Client: The target is a DUF3438 family protein from Enterobacterales: TLEAVPGVHPVSHHLPGRITTLYPSALLTVTPLAAWGAGGRTVVALKLTSTVSRKVVLDPRALQGNFVTATFQHRWLGPAGTPEDTTTLYLVTEGRPDKAFIAEPARRNATAVHKTGGSVRREVSRAD

The starting antibody Fv is: VH: EVQLVESGGGLVQPGGSLRLSCSASGFDFGDYFMHWVRQVPGKGLVWISFTDSDGDYAAYADSVRGRFIISRDNAKNTLYLEMNNLRGEDTAVYYCARTSTKGLDWGQGTLVTVSS VL: DIQLTQSPDSLAVSLGERATINCKSSQSLYFSPIKLNFLNWYQQRPGQPPRLLIHWASTRASGVPDRFSGSGFGTDFTLTITSLQAEDVAIYYCQQSFSDVFTFGQGTKLEIK

In silico complex, binder last:
């Protein structure tokens, strides 16, 4: 991990637990692992995991967002459920990591039932 | 246009204190790591300190650790350097800087002179 | 602290010729997770603030002419200026960002012969 490297410190990435906008594909999922300050910028580690029972070849040109660099540990995924069904993607961002990602689609506002002292309300999340 | 404007420099006696400010505009200040760098006229560049985007982490050169404090106020788009127990060797032009892949944006600097 | 030593301390080069400046680090600047060397080059013309020329050892910063190039790996780095021009008279600094305590080299003064 990056925690053992001198000159690296953890930072908050502010990313959702599942990211659908970075590499849009039904063949894999993207989840954030961690983020660090390094070299005067931010480095974000993301796990890409296969959802299919065949090899998936990754195309770096499919990445969406405003990143300085992107580095795959390896550019393929093995079949889901095998040891090689994941890879790590490192992104370098100028500043706060979440600002470099395309916002996740906003959820529709649902009418909430309000109760005295225990009201639950759902609201539309604003997407940028 | 990115602008960084340092202020607060001046003449101060040894052992004195001074607070530098750097006003930032033209970019989202709270997204970037910020630095102080100094240069004695006619001499080389000496890095002093940085702080991360949130201001939660800071690092210092050995020569200033314990005497200088970097801080930022992201609501005011301002970076600060509190300088305490100043010495003659602290006399320099102090630059505020932001690092970016599109180039480094330095301010014009503010002169600090430590002399009796 | 990571020490950076530049060579030479100064050099004089004829217009149109090549200038080469070396920077040696006391420890490796290679950051393996993203496969980058955290070594930068700055130019400082007389009376001006410094200007970033090269970052990550070999990537030119925005607006920097292609006659400037950087190379190197680990502990040994080189800035090369081809087709030297009068505006290239400056002091050149290498700088590392591998450690939390950033450091600059001592500088190399470039003059026209």
């Amino acid at each position: 991990t990056l925690e053992a490297v001198p000159g690296v410190h953890p930072v908050s990435h502010h990313l959702p637990g599942r990211i659908t906008t970075l590499y849009p594909s039904a063949l894999l999922t993207v989840t954030p692992l961690a983020a660090w300050g390094a070299g005067g910028r931010t480095v974000v580690a993301l796990k890409l995991t296969s959802t299919v029972s065949r090899k998936v070849v990754l195309d770096p040109r499919a990445l969406q967002g405003n990143f300085v660099t992107a580095t795959f540990q390896h550019r393929w995924l093995g079949p889901a459920g095998t040891p090689e069904d994941t890879t790590t993607l490192y992104l370098v961002t100028e500043g706060r990591p979440d600002k470099a990602f395309i916002a996740e689609p906003a959820r529709r506002n649902a009418t909430a039932v309000h109760k005295t002292g225990g009201s639950v309300r759902r609201e539309v999340s604003r997407a940028d | 246009e990115v602008q960084l404007v340092e202020s607060g420099g001046g003449l101060v006696q040894p052992g004195g204190s001074l607070r530098l400010s750097c006003s930032a505009s033209g970019f989202d200040f709270g997204d970037y790591f910020m630095h102080w760098v100094r240069q004695v006229p006619g001499k080389g560049l000496v890095w002093i300190s940085f702080t991360d985007s949130d201001g939660d982490y800071a690092a210092y050169a050995d020569s200033v650790r314990g005497r200088f404090i970097i801080s930022r106020d992201n609501a005011k788009n301002t970076l600060y350097l509190e300088m305490n127990n100043l010495r003659g060797e602290d006399t320099a032009v102090y630059y505020c800087a932001r690092t970016s892949t599109k180039g480094l944006d330095w301010g014009q600097g503010t002169l600090v002179t430590v002399s009796s | 602290d990571i020490q950076l030593t530049q060579s030479p301390d100064s050099l004089a080069v004829s217009l149109g010729e090549r200038a080469t400046i070396n920077c040696k680090s006391s420890q490796s600047l290679y950051f393996s997770p993203i496969k980058l060397n955290f070594l930068n080059w700055y130019q400082q013309r007389p009376g001006q603030p410094p200007r970033l020329l090269i970052h990550w050892a070999s990537t030119r910063a925005s607006g920097v002419p292609d006659r400037f190039s950087g190379s190197g790996f680990g502990t040994d780095f080189t800035l090369t200026i081809t087709s030297l021009q009068a505006e290239d008279v400056a002091i050149y600094y290498c700088q590392q960002s591998f450690s939390d305590v950033f450091t600059f080299g001592q500088g190399t003064k470039l003059e026209i012969k």

Consultant: All structures and binding changes here are computed predictions, not measurements.

Client: Numbering each chain sequentially, the first mutant combines VL Phe38Tyr and Ser97Arg. Phe38 rests against target Ala38 and Gly39, and Ser97 against that same glycine. Does the pair do anything to binding at all?

Consultant: Yes, it greatly weakens predicted binding, and the antibody can no longer be placed reliably. An added hydroxyl and a long, charged arginine may be hard to accommodate so near the target's backbone, but either replacement could be responsible.

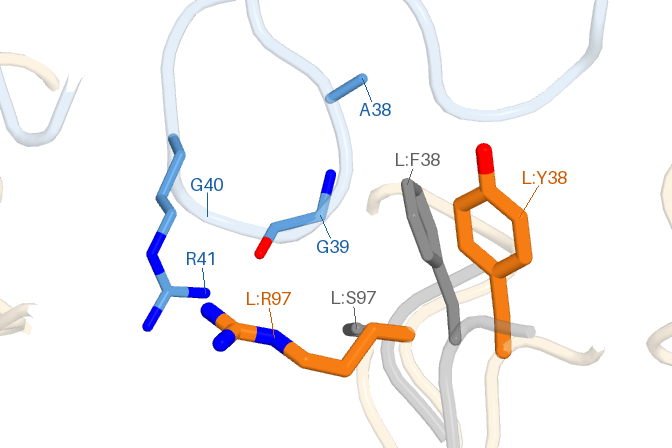
VL Phe38Tyr and Ser97Arg are overlaid on the earlier pose, with old side chains gray, new ones orange, and target Ala38, Gly39, Gly40 and Arg41 blue. In every panel, a dashed line is a polar contact in that particular model; the discussion ignores those that don't recur across predictions.

Client: VL Ser99, in CDR-L3, just grazes target Gly7. Is binding impaired by Ser99Tyr?

Consultant: Yes, it is predicted to be severely impaired. No dependable complex emerges, possibly because a large ring has no room where the serine sits.

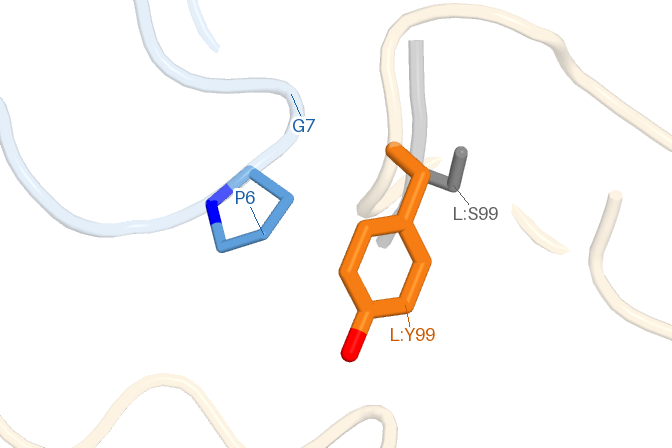
VL Ser99Tyr is shown beside target Pro6 and Gly7.

Client: VL Phe102 lightly brushes target Gly39 and Gly40. Does Phe102Asn improve affinity?

Consultant: No, predicted affinity drops sharply, and the binding arrangement becomes uncertain. Such slight contacts hardly explain that. The ring may support CDR-L3 where VL meets VH, a job a small polar amide would do poorly.

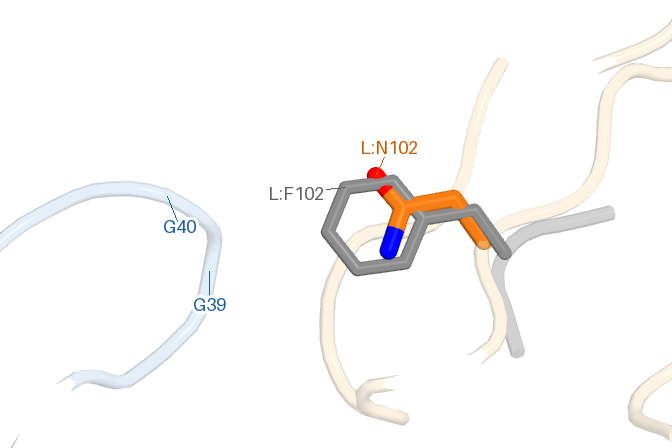
VL Phe102Asn appears with target Gly39 and Gly40.

Client: VH Tyr32, in CDR-H1, lies against target Glu94. Is the Tyr32Met mutant worse at binding than the working design, still our starting sequence?

Consultant: Yes, it is predicted to be worse. Methionine still meets Glu94, and VL Ser97 gains a backbone hydrogen bond with target Gly39. However, VH Thr101 loses its hydrogen bond to Glu94, and VH Phe33 leaves target His9. The rigid ring probably positions its neighbours better than a flexible chain does.

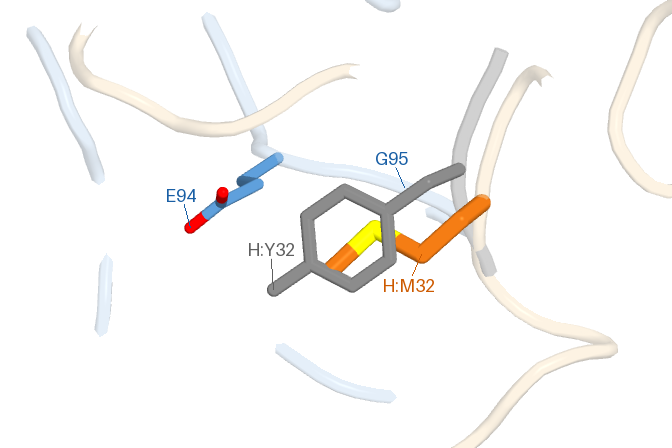
VH Tyr32Met is shown near target Glu94 and Gly95.

Client: VH Asp52, in CDR-H2, makes glancing contact with target His9 and Val11. Compared with the working design, has binding improved with Asp52Glu?

Consultant: No, modelled binding has declined steeply, leaving no trustworthy pose. The charge is unchanged, so the extra length is the likely problem.

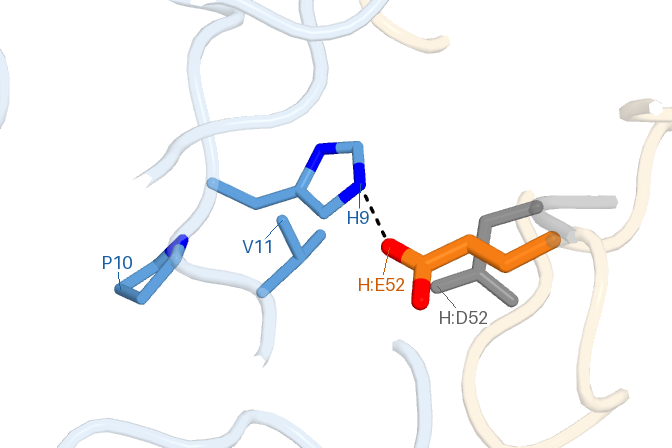
VH Asp52Glu appears beside target His9, Pro10 and Val11.

Client: VH Phe33 sits against target His9, Gly37 and Gly40, while VL Phe98 skims target Pro6 and Gly7. Is binding lower or higher after VH Phe33Thr with VL Phe98Gly?

Consultant: Lower, by prediction. Thr33 finds no consistent contact, Gly98 remains marginal, and VH Thr101 loses its hydrogen bond to target Glu94. Losing the ring at VH 33 is a plausible cause, though the glycine could also loosen CDR-L3.

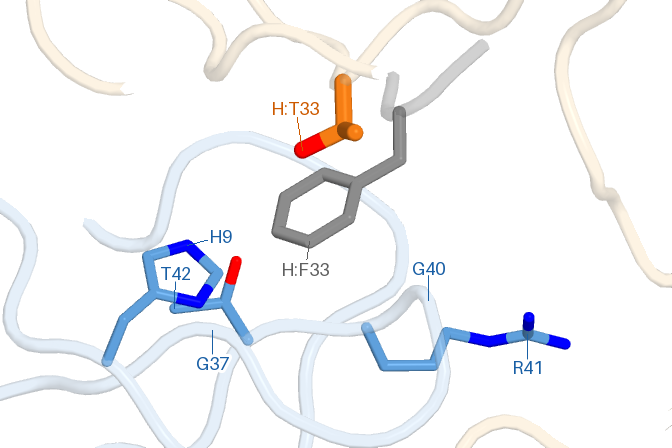
VH Phe33Thr is shown with target His9, Gly37, Gly40, Arg41 and Thr42.

Client: Back to VL Ser97, which touches target Gly39. Does Ser97Met alone do anything to binding?

Consultant: Yes, it strengthens predicted binding, and this mutant becomes the working design. Methionine meets the same glycine, so no new partner explains the gain. A flexible, uncharged side chain may fill the space more snugly than serine, without the cost of burying an arginine.

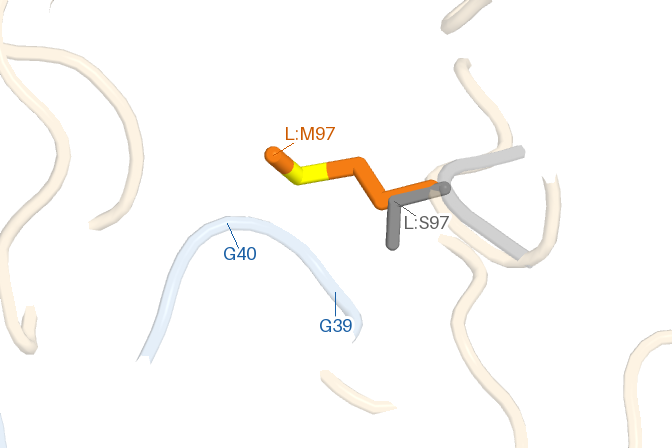
VL Ser97Met appears next to target Gly39 and Gly40.

Client: VH Phe33 now contacts target His9, Gly37, Gly40 and Arg41, and VH Thr99, in CDR-H3, contacts the last two. Is binding impaired by Phe33Tyr with Thr99Ala?

Consultant: Not at all; it is predicted to be enhanced, and both replacements carry forward. The antibody shifts. Tyr33 lies over target Gly39 and Gly40 and hydrogen-bonds to target Thr42, while Ala99 only brushes the target. VH His35 and Phe50 close in on Gly39, with His35 hydrogen-bonding to its backbone. In exchange, target Lys99 loses its salt bridge with VH Asp28 and its packing with VH Asp31, and VH Asp52 loses a hydrogen bond to target His9.

The smaller alanine may let the glycine loop settle deeper while tyrosine adds a polar contact, but their contributions cannot be separated.

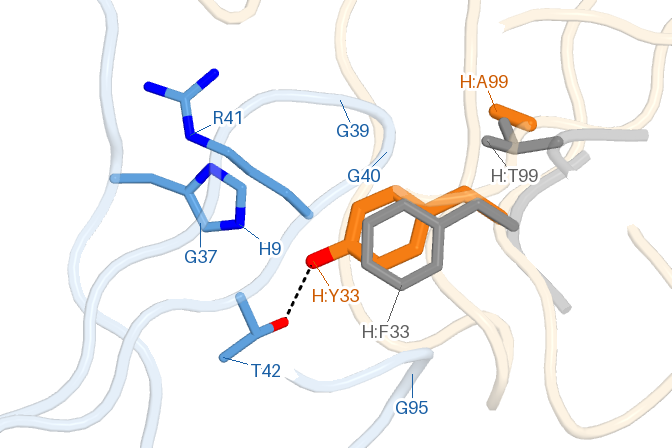
VH Phe33Tyr and Thr99Ala are shown with the old binder overlaid on the new pose, near target His9, Gly39, Gly40, Arg41 and Thr42.

Client: VL Phe102 now presses against target Gly39. Does Phe102Tyr improve affinity?

Consultant: No, computed affinity falls a long way, with no reliable placement. The hydroxyl may crowd the glycine loop or be buried without a partner. Together with the asparagine result, this suggests a need for a wholly nonpolar ring.

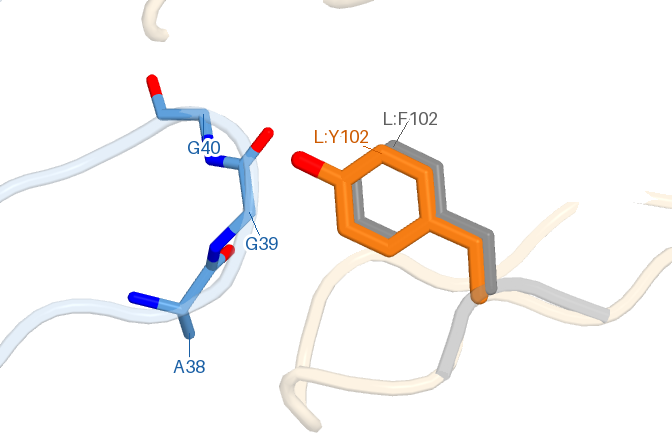
VL Phe102Tyr is overlaid on the earlier pose beside target Ala38, Gly39 and Gly40.

Client: VL Ser99 now rests on target Gly7. Is the Ser99Asp mutant worse at binding than the working design?

Consultant: No, it is predicted to be about equivalent, and serine stays. Aspartate keeps the Gly7 contact. Size may matter more than charge here, although the tyrosine result comes from an earlier design.

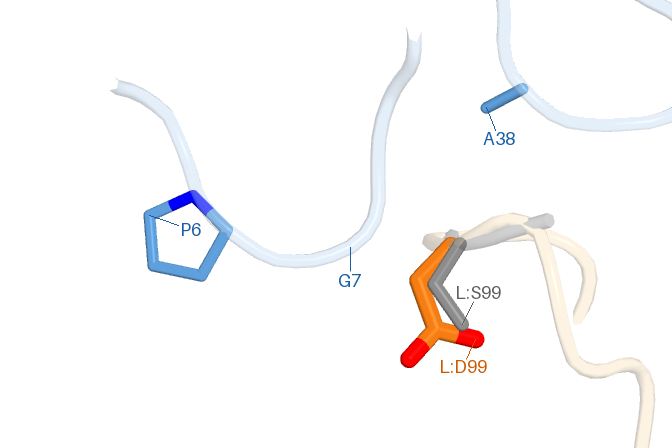
VL Ser99Asp appears with target Pro6, Gly7 and Ala38.

Client: VH Ser100, in CDR-H3, only just reaches target Gly40 and Glu94. Has binding improved in the Ser100Ala version?

Consultant: No, predicted binding has declined drastically, and no convincing complex forms. The target contacts do not explain it. Perhaps the hydroxyl holds CDR-H3 in shape.

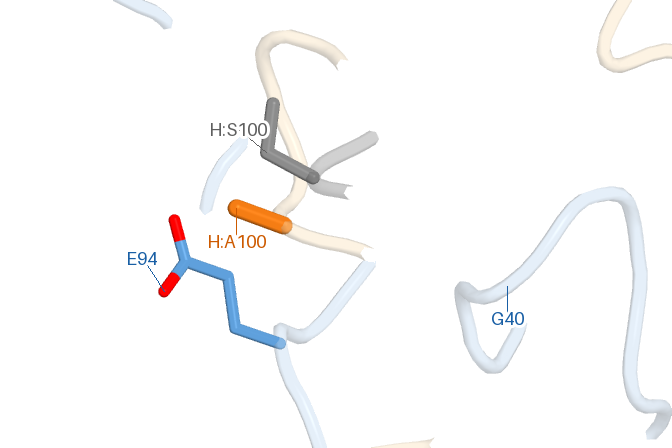
VH Ser100Ala is shown with target Gly40 and Glu94.

Client: VH Ala99 faintly touches target Gly39, Gly40 and Glu94. Is binding lower or higher after Ala99Asn?

Consultant: Lower, in the prediction. Asparagine hydrogen-bonds to the Gly39 backbone, but VH His35 loses its own bond there, and both His35 and VH Tyr33 lose their packing against that glycine. The larger side chain seems to displace better contacts than it makes, consistent with alanine also appearing in place of threonine in the earlier gain.

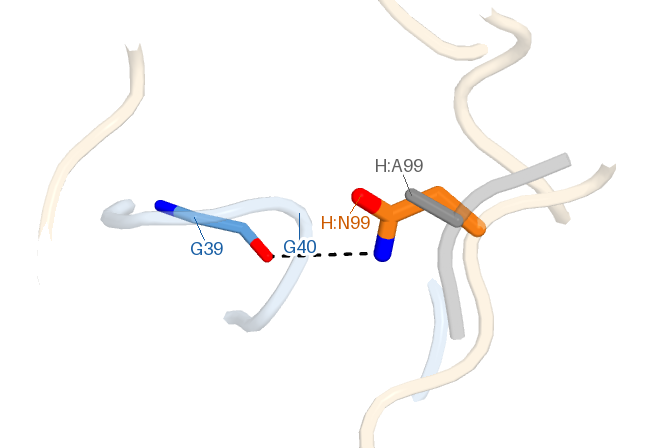
VH Ala99Asn appears beside target Gly39 and Gly40.

Client: VH Tyr33 covers target Gly39 and Gly40 and bonds to target Thr42, while VH Tyr57 leans on target His9. Does Tyr33Trp with Tyr57Asp do anything to binding?

Consultant: Yes, it weakens expected binding greatly. The pose moves, with Trp33 against target Pro10, Val11 and Ser12, and Asp57 hydrogen-bonded to that serine. VH His35 loses its hold on target Gly39, and VH Asp31 its backbone bond with target Gly95. Tryptophan may be too bulky for the glycine loop, though removing the ring beside His9 could matter too.

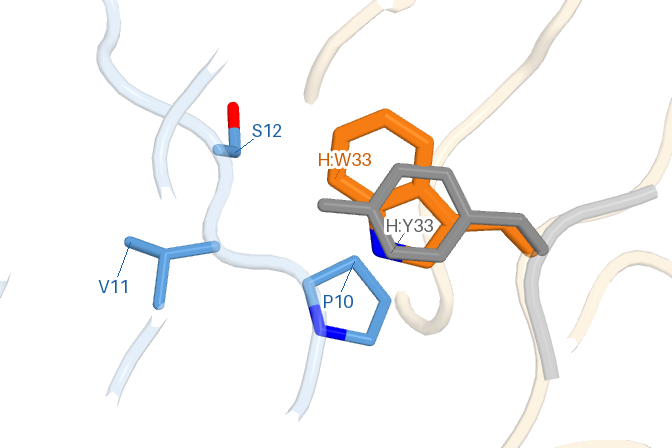
VH Tyr33Trp is shown with the old binder overlaid on the new pose, near target Pro10, Val11 and Ser12.

Client: With VH Tyr57 still against target His9, and VL Phe38 now against target Arg41, is binding impaired by VH Tyr57His plus VL Phe38Asn?

Consultant: Yes, heavily impaired in the prediction, and the pose is too uncertain to read. Both replacements trade a broad ring for something smaller and more polar, probably sacrificing packing. Neither can be blamed alone.

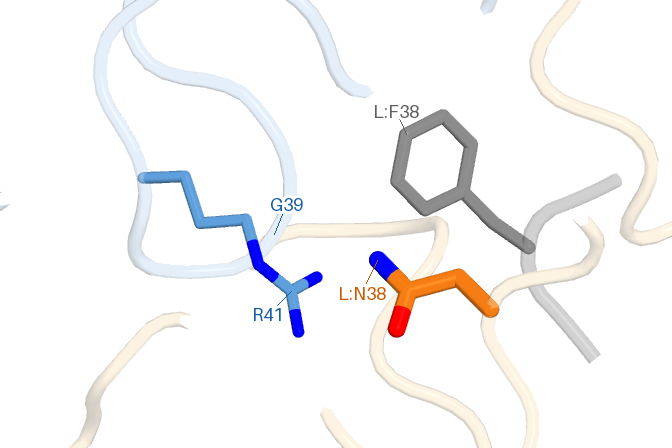
VL Phe38Asn appears with target Gly39 and Arg41.

Client: VL Phe31, in CDR-L1, nestles against target Leu2, Val5 and Val43. Does Phe31Leu improve affinity?

Consultant: Yes, predicted affinity improves, and leucine joins the working design. It keeps only the Leu2 contact, so its contacts do not account for the gain. A smaller hydrophobic side chain might let neighbouring residues sit more comfortably.

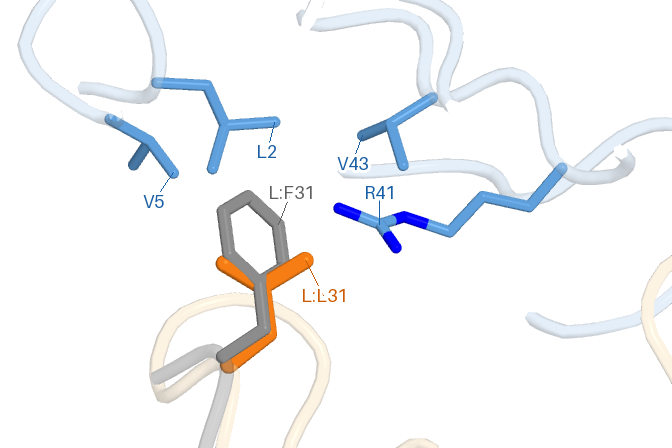
VL Phe31Leu is shown with target Leu2, Val5, Arg41 and Val43.

Client: Which design comes out best overall?

Consultant: The one carrying VH Phe33Tyr and Thr99Ala with VL Phe31Leu and Ser97Met. It is predicted to bind far better than the start, through a confidently modelled interface. Its sequence is: VH: EVQLVESGGGLVQPGGSLRLSCSASGFDFGDYYMHWVRQVPGKGLVWISFTDSDGDYAAYADSVRGRFIISRDNAKNTLYLEMNNLRGEDTAVYYCARASTKGLDWGQGTLVTVSS VL: DIQLTQSPDSLAVSLGERATINCKSSQSLYLSPIKLNFLNWYQQRPGQPPRLLIHWASTRASGVPDRFSGSGFGTDFTLTITSLQAEDVAIYYCQQMFSDVFTFGQGTKLEIK

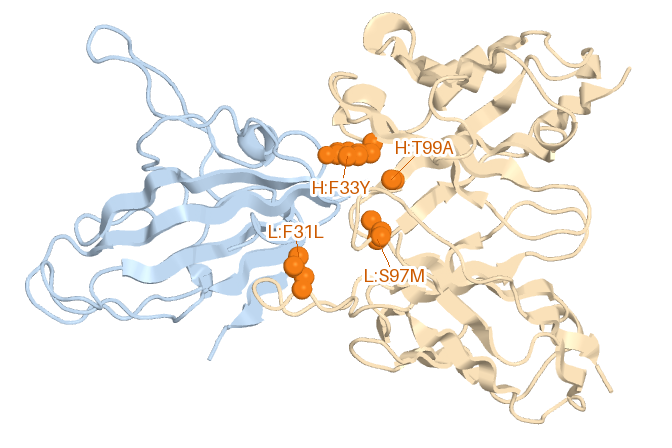
The whole final complex has the target in pale blue and the binder in pale orange, with side chains that differ from the start as orange spheres.

Client: What does this target want from a binder?

Consultant: The predictions favor a close fit around target Gly39 and Gly40, which offer only backbone. VH Tyr33, His35 and Phe50 and VL Phe102 surround them with rings, with His35 adding a hydrogen bond. Flexible, nonpolar methionine suits VL 97, and small alanine suits VH 99.

Around that centre, target His9 meets VH Tyr33, Phe50 and Tyr57 and hydrogen-bonds with VL Asp100, while target Arg41 lies against VL Phe38. Hydrophobic VL Leu31, Pro33 and Ile34 cover target Leu2, Val43, Tyr90 and Val92. On the polar side, VH Thr101 hydrogen-bonds to target Glu94, and VH Asp54 and Asp31 form salt bridges with target Arg96 and Lys99, respectively. Several of these roles rest on the modelled structure alone.

The predictions also favor keeping VH Tyr32, Asp52 and Ser100 and VL Phe102, the last three being sensitive even to conservative replacements. They argue against a bulky ring at VL 99 and against enlarging VH 99. More tentatively, since the evidence comes from paired replacements, they disfavor threonine or tryptophan at VH 33, arginine at VL 97, and replacing VH Tyr57 or VL Phe38.